# Designing a nanobody against PqqD

How can a protein grip a surface that is part strand and part helix, part oily and part charged? Exposed backbone needs hydrogen-bond partners, nonpolar side chains favor being covered, and charges are costly to bury without compensation. That is the problem at this site on coenzyme PQQ synthesis protein D (PqqD) from Cyanobacteriota. Nothing here is measured in a laboratory: the structures are predicted, and every effect is judged from the computed interface.

Target sequence, possibly one domain of the protein: MSLTTTISTNTTVVATPEQVSSDLAGESVILNLKTGMYFGLNEVGASIWNLLQQPRSVKDICDQILDQYEVESDQCEQDVLRLLNELVESDLIEIKDVATA

Starting nanobody: QVQLVESGGGLVQAGGSLRLSCAASGYPISYYTVGWYRQAPGKERELVAGITTTSMMTYYADSVKGRFTISRDNAKNTVYLQMNSLKPEDTAVYYCAAELEDRPGYAYWGQGTQVTVSS

Folding the sequences together gives this model.
Amino acid sequence: MSLTTTISTNTTVVATPEQVSSDLAGESVILNLKTGMYFGLNEVGASIWNLLQQPRSVKDICDQILDQYEVESDQCEQDVLRLLNELVESDLIEIKDVATA
Amino acid sequence: QVQLVESGGGLVQAGGSLRLSCAASGYPISYYTVGWYRQAPGKERELVAGITTTSMMTYYADSVKGRFTISRDNAKNTVYLQMNSLKPEDTAVYYCAAELEDRPGYAYWGQGTQVTVSS
């Protein structure tokens, strides 16, 4: 199922409570409790996922990833947005309806 | 545009391993989310595993968790499915499919490769 909601740098996202996850050597494994599917995230993906255990704006996610990794800011934003859309499509994160600080 | 060819199938005994390859041509595989699907006789085609365009995320059906691993090698333009601890229930024709990020719902399919697991 595709979502039509647009994620932007001001969008706030958070991991759904309907999953369990664990850390495996700097990577993440996530079980979606609704669908029974499980997911793997590499080191960078796991870093993003760990930030999402609390509500985070896309901008905050990007800023923290840039502090942690040597990547170009445009590439970082593009990759973060791609992963977030993939997480939405997998029913692993929720988009907050109104962005509040 | 992208053409996909699966290989690596065959006959293997239960508990064994196989590695399937999905070789792409005509367009870089890096632009696609790629999935492995399987279809046993008399059953519907089901998703087995997938890997996203950036390779940051992989996903697996419950039936194969812990046993199968999907990976992508963009330099070889190929996606792999490593299948370990095979069971007779894994017997099926395995297909790879590539879906372009900007054309959701549009998938390019390979011809399939037969995997048969004997007890």

Residues are numbered sequentially along each chain, not by an antibody scheme. The starting nanobody binds in the model mainly through CDR2, one of its three variable loops. CDR2 and the framework just after it lie along the target's strand at Tyr38 and Gly40, and CDR2 also reaches helical residues including Arg82, Leu83 and Glu86. Each variant is built on and compared with the template, the best design up to that point.

## p.Glu101Gly

Q: Binder Glu101, in CDR3, forms a salt bridge with target Arg82. What happens when it becomes glycine?

A: The modelled interface deteriorates, and the template stays. Gly101 makes no steady contact. Elsewhere, binder Lys65 gains a hydrogen bond to target Tyr38, while binder Tyr60 stops packing against that ring. Losing the charge pair is the likeliest cause.

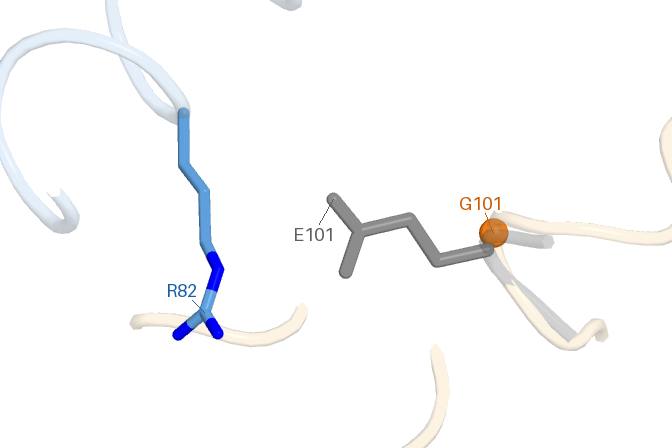
p.Glu101Gly beside target Arg82, with the old side chain gray, the new one orange and target residues blue, as in all close-ups. Only one of the repeated predictions is pictured each time, with dashes for its possible hydrogen bonds; the discussion ignores those that don't recur across predictions.

## p.Leu100Arg

Q: Binder Leu100, also in CDR3, has no lasting contact with the target. What does a positively charged arginine do here?

A: Predicted binding is about the same, so the substitution is not kept. Arg100 finds no steady partner either, which probably explains why such different chemistry matters so little.

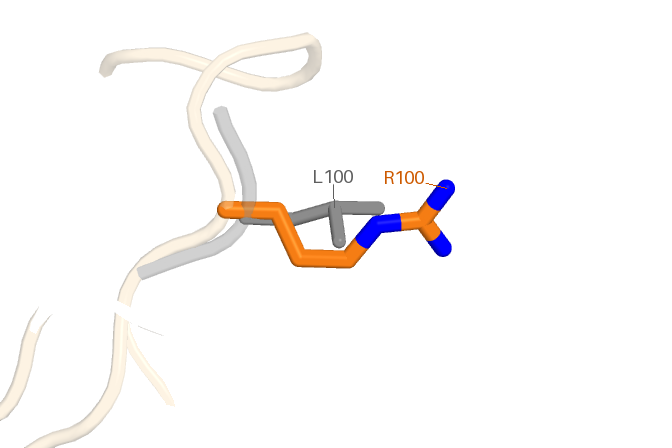
p.Leu100Arg, with no target residue near enough to draw.

## p.Tyr59Gly

Q: Binder Tyr59, in CDR2, rests against target Met37 and Phe39. What follows from replacing it with glycine?

A: Predicted binding is far weaker, and the model cannot place the nanobody reliably. Glycine removes all side-chain packing here, and its flexibility may also loosen the segment that pairs with the target's strand. The template keeps tyrosine.

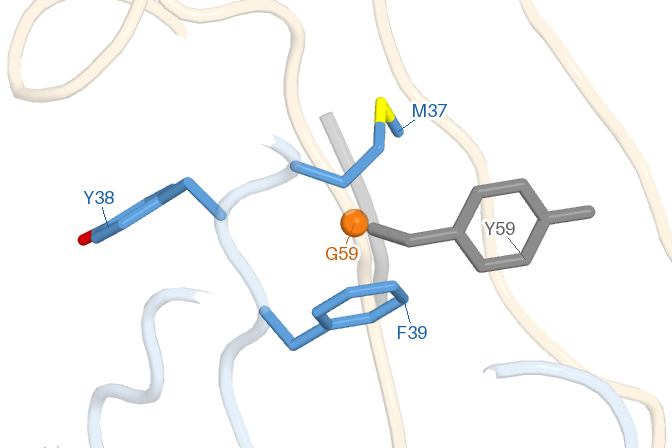
p.Tyr59Gly with target Met37, Tyr38 and Phe39.

## p.Thr58Asn

Q: The backbone of binder Thr58, in CDR2, hydrogen-bonds to the backbone of target Gly40. How does asparagine fare in its place?

A: The substitution is computed to be strongly unfavorable and is dropped, with no dependable binding geometry emerging. Asparagine has the same backbone groups, so the side chain evidently matters. Threonine branches at its beta carbon and favors an extended strand, which may keep this bond aligned.

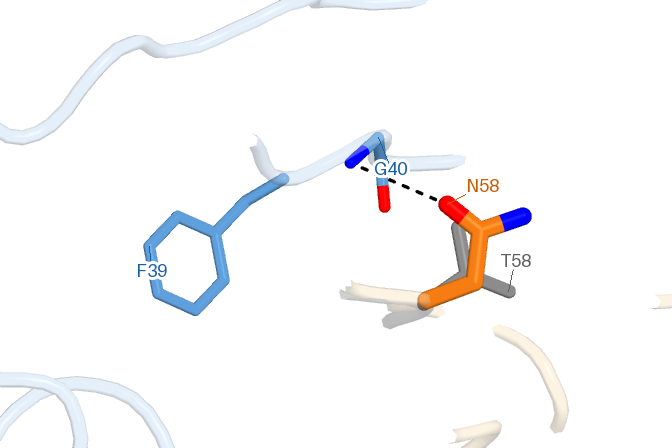
p.Thr58Asn with target Phe39 and Gly40.

## p.Thr54Ala

Q: Binder Thr54, in CDR2, lies against target Arg82. What is the effect of shortening it to alanine?

A: The modelled interaction gets much weaker, and the docking becomes uncertain. One modest contact hardly explains so large a change, so threonine may also help shape the loop. It stays in the template.

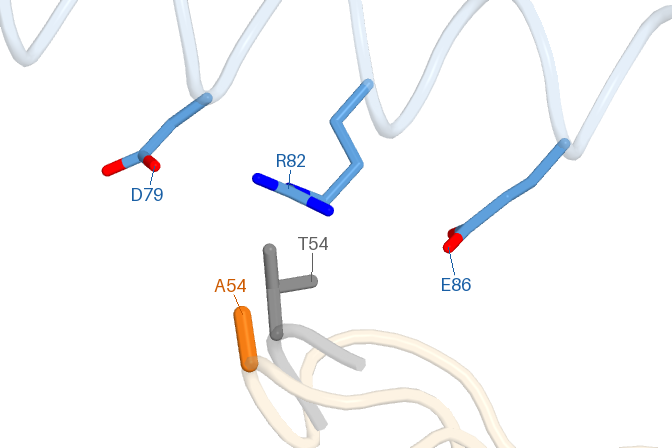
p.Thr54Ala with target Asp79, Arg82 and Glu86.

## p.Met56Asn/p.Thr58Gln

Q: In CDR2, binder Met56 bonds backbone to backbone with target Asn42 and packs against Asn42, Val44, Asp79 and Leu83, while Thr58 pairs with target Gly40. What if they become asparagine and glutamine, respectively?

A: The pair is predicted to weaken binding greatly and is discarded. No trustworthy arrangement remains to inspect. A short polar amide probably suits the largely oily surroundings of position 56 poorly, and glutamine lacks threonine's branching, but the two effects cannot be separated.

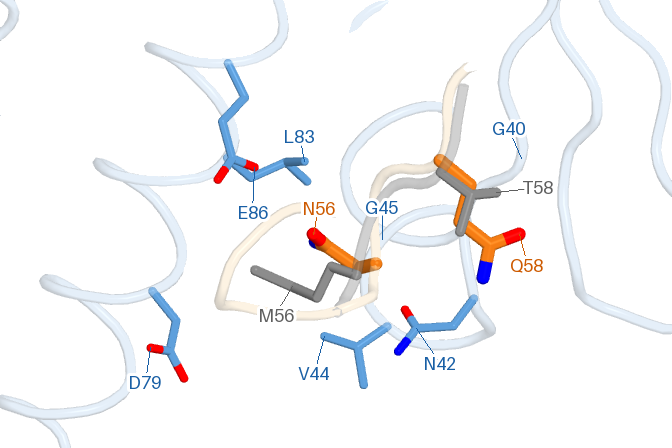
p.Met56Asn/p.Thr58Gln laid onto the template's pose, with target Gly40, Asn42, Val44, Gly45, Asp79, Leu83 and Glu86.

## p.Arg103Glu

Q: Binder Arg103, in CDR3, makes no steady contact with the target. Does reversing its charge with glutamate matter?

A: The modelled interface is essentially unchanged, and so the template is retained. Glu103 also stays clear of the target, so neither charge seems to have a partner across the interface.

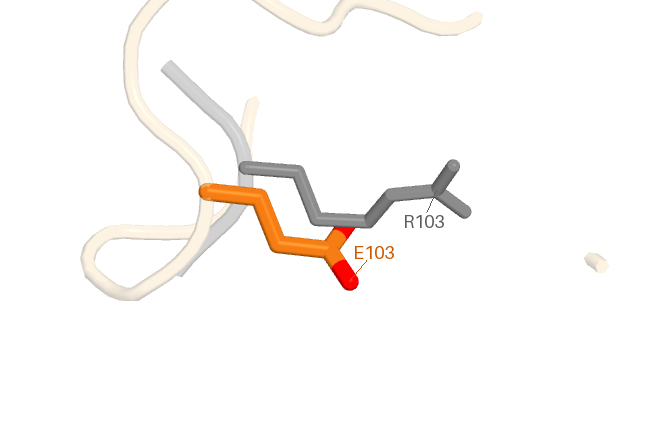
p.Arg103Glu, with no target residue within drawing range.

## p.Ser55Arg

Q: Binder Ser55, in CDR2, only grazes target Asn42. What comes of putting arginine there?

A: The modelled interface deteriorates sharply, leaving the nanobody without a well-defined position, and serine is kept. The faint original contact does not explain this. A small residue may be needed for the loop to turn properly.

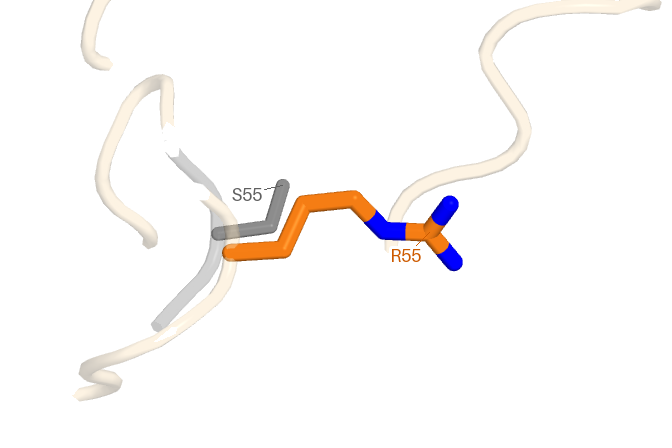
p.Ser55Arg, shown without target residues because none is close enough.

## p.Thr52Phe

Q: Binder Thr52, in CDR2, packs against target Glu86 and hydrogen-bonds to it. How does phenylalanine compare?

A: Predicted binding is much weaker, with no reliable complex, and the variant is set aside. The ring cannot replace threonine's hydroxyl as a partner for the carboxylate, and it may also crowd the helix.

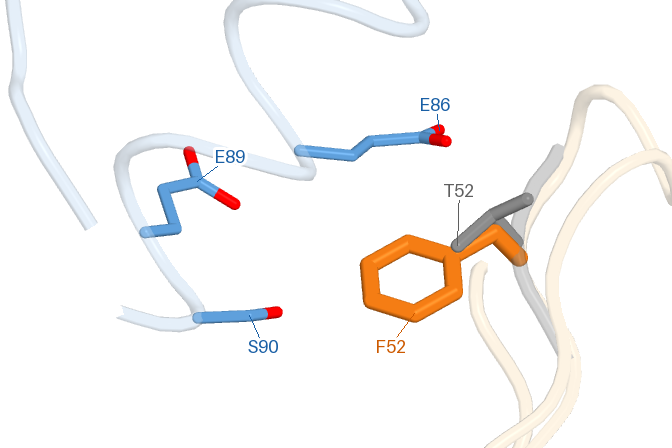
p.Thr52Phe with target Glu86, Glu89 and Ser90.

## p.Thr52Ile/p.Glu101Gln

Q: Binder Thr52 hydrogen-bonds to target Glu86, and binder Glu101 pairs with target Arg82. What happens with isoleucine at 52 and glutamine at 101?

A: This combination is computed to be highly unfavorable and is not adopted. The model settles on no convincing orientation. Isoleucine keeps the branching but loses the hydroxyl, and glutamine keeps the length but loses the charge. Removing both polar links to the helix is a plausible cause, though their shares are unknown.

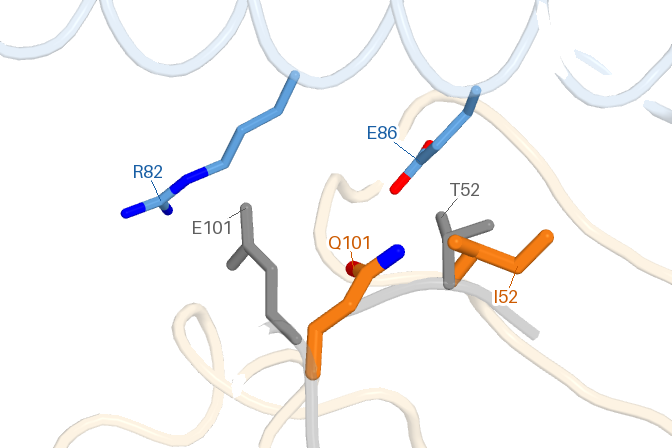
p.Thr52Ile/p.Glu101Gln with target Arg82 and Glu86.

## p.Thr53Leu

Q: Binder Thr53, in CDR2, just brushes target Arg82 and Glu86. What does leucine do at this position?

A: The modelled interface improves, and p.Thr53Leu joins the template. Leu53 packs against Arg82. An arginine has a hydrocarbon stem below its charged tip, and the longer, nonpolar leucine probably covers it better than threonine does.

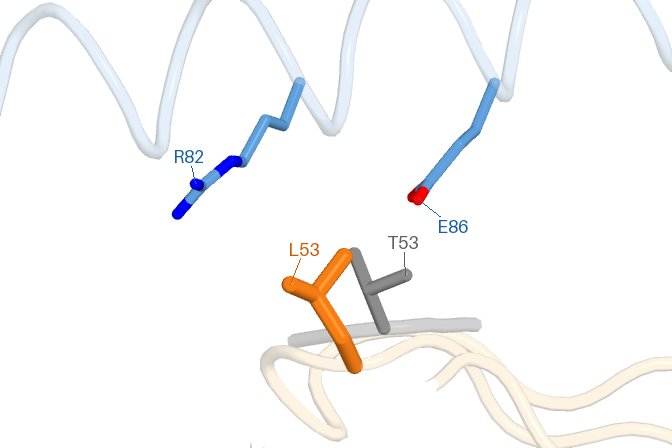
p.Thr53Leu with target Arg82 and Glu86.

## p.Ser55Arg/p.Tyr59Gly

Q: In the template carrying Leu53, binder Ser55 lightly touches target Asn42, and Tyr59 lies on target Met37 and Phe39. How do arginine at 55 and glycine at 59 behave together?

A: The modelled interaction gets far weaker, and the placement is again unreliable. Each substitution is already strongly unfavorable alone in the starting design, and Leu53 evidently cannot offset the pair. Neither is carried forward.

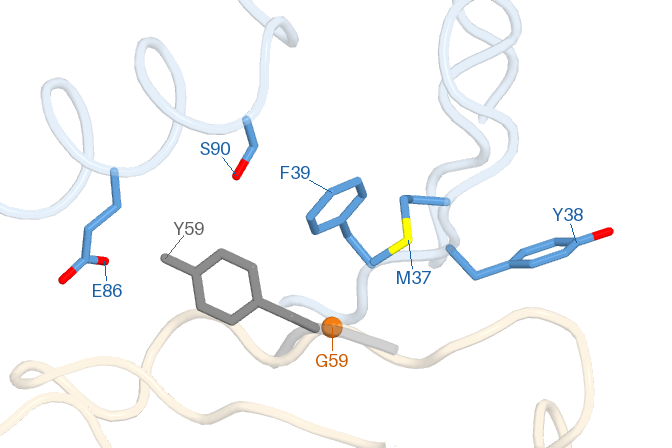
p.Tyr59Gly, from the double variant, with target Met37, Tyr38, Phe39, Glu86 and Ser90.

## p.Thr54Lys

Q: In the current template, binder Thr54 makes only glancing contact with target Asp79 and Arg82. What if it becomes lysine?

A: This is predicted to weaken binding, so threonine remains. Lys54 packs against Asp79 but forms no salt bridge, and its charge may sit uneasily near Arg82. Since alanine also fares poorly, a role for threonine in shaping the loop would fit both results.

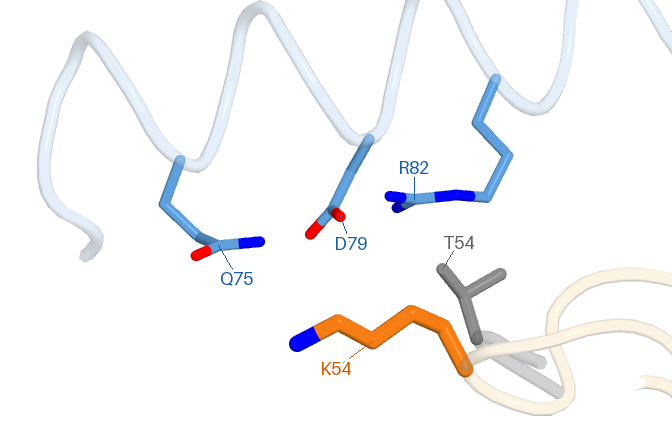
p.Thr54Lys with target Gln75, Asp79 and Arg82.

## p.Thr58Leu/p.Glu101Asp

Q: Binder Thr58 now hydrogen-bonds to the backbone of target Gly40 through both its backbone and its side chain, and Glu101 forms its salt bridge with target Arg82. What do leucine at 58 and aspartate at 101 bring?

A: Predicted binding is far weaker, no credible docking emerges, and the template stands. Leucine lacks threonine's hydroxyl and beta branch, while aspartate keeps the charge but may fall short of Arg82. Either or both could be responsible.

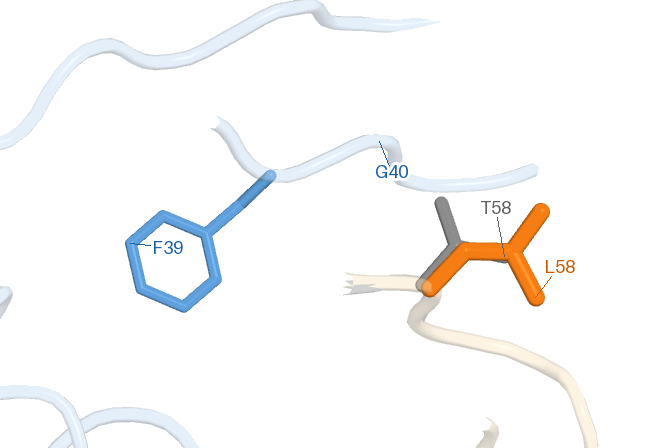
p.Thr58Leu, from the double variant, with target Phe39 and Gly40.

## p.Met56Trp/p.Tyr59Ser

Q: Binder Met56 holds its backbone bond to target Asn42 and contacts Asn42, Val44, Gly45, Asp79 and Leu83, while Tyr59 covers target Met37 and Phe39. What results from tryptophan at 56 and serine at 59?

A: The modelled interaction gets stronger, and both substitutions enter the template. Trp56 keeps the backbone bond and the contacts other than Gly45, and it also reaches target Ile48 and Val80. Ser59 touches Phe39 but no longer Met37, and binder Thr54 now packs against target Asp79.

The broad indole ring may fill the hydrophobic space among the helices more completely, but neither substitution is tried alone, so neither can take the credit. Position 59 can do without a ring in this setting, which suggests that glycine's problem is flexibility or the complete absence of a side chain.

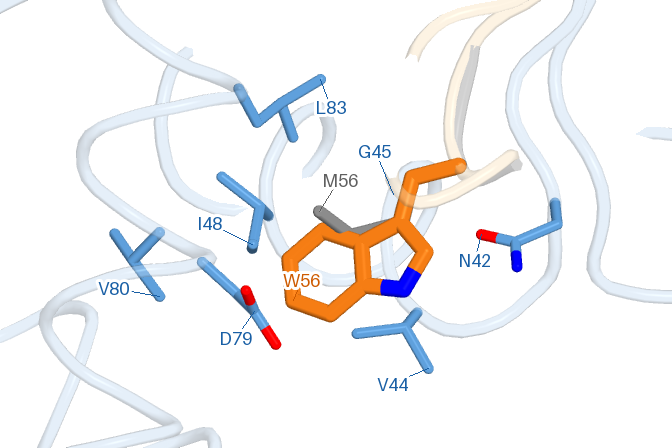
p.Met56Trp, from the double variant, with target Asn42, Val44, Gly45, Ile48, Asp79, Val80 and Leu83.

## p.Ala107Leu

Q: Binder Ala107, in CDR3, has no persistent contact with the target. What is the effect of the larger leucine?

A: The substitution is computed to be favorable and is kept. Leu107 makes no steady target contact either, and binder Thr54 loses its packing against target Asp79. The contacts do not explain the gain, although an indirect effect on CDR3's shape is possible.

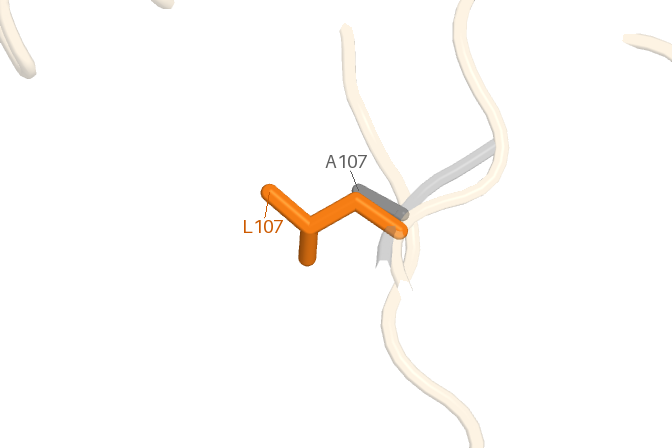
p.Ala107Leu, with no target residue close enough to appear.

## The resulting design

The best design overall carries p.Thr53Leu/p.Met56Trp/p.Tyr59Ser/p.Ala107Leu. Its predicted binding is far stronger than the starting nanobody's, and its interface is modelled with confidence.

Final nanobody: QVQLVESGGGLVQAGGSLRLSCAASGYPISYYTVGWYRQAPGKERELVAGITLTSWMTSYADSVKGRFTISRDNAKNTVYLQMNSLKPEDTAVYYCAAELEDRPGYLYWGQGTQVTVSS

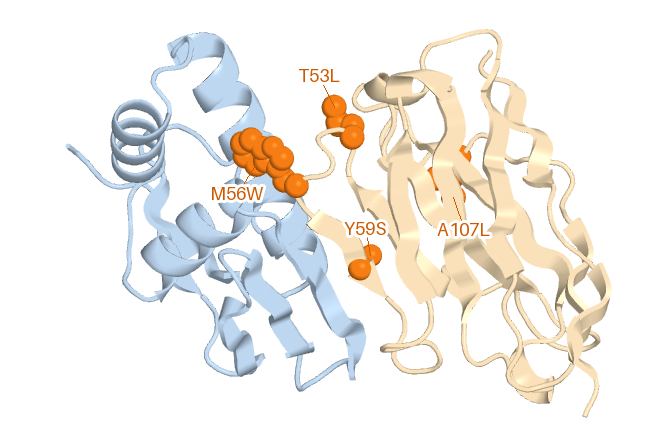
The whole final complex, with the target pale blue, the binder pale orange and side chains that differ from the start as orange spheres.

## What this target wants from a binder

The predictions favor an extended binder segment that pairs with the target's backbone: Trp56 with target Asn42, Thr58 with Gly40, and Tyr60 with Tyr38. Threonine is preferred at 58. Position 59 accepts serine against target Phe39, at least alongside Trp56, and binder Tyr60 and Lys65 cover the Tyr38 ring.

Large nonpolar side chains suit the neighboring hydrophobic surface. In the final model, binder Trp56 meets target Val44, Ile48 and Leu83, while Met57, which is never varied, meets Phe39, Leu41, Leu83 and Leu87.

On the charged helix, the models favor flanking target Arg82 with a nonpolar Leu53 and an acidic Glu101. They also favor a small threonine at 52 beside target Glu86, although only its packing persists in the final model. Leucine at 107 helps for unclear reasons, and the charge changes tried at 100 and 103 make little difference.

The computed results argue against glycine at 59 or 101, an aromatic ring at 52, arginine at 55, and replacing threonine at 54 or 58.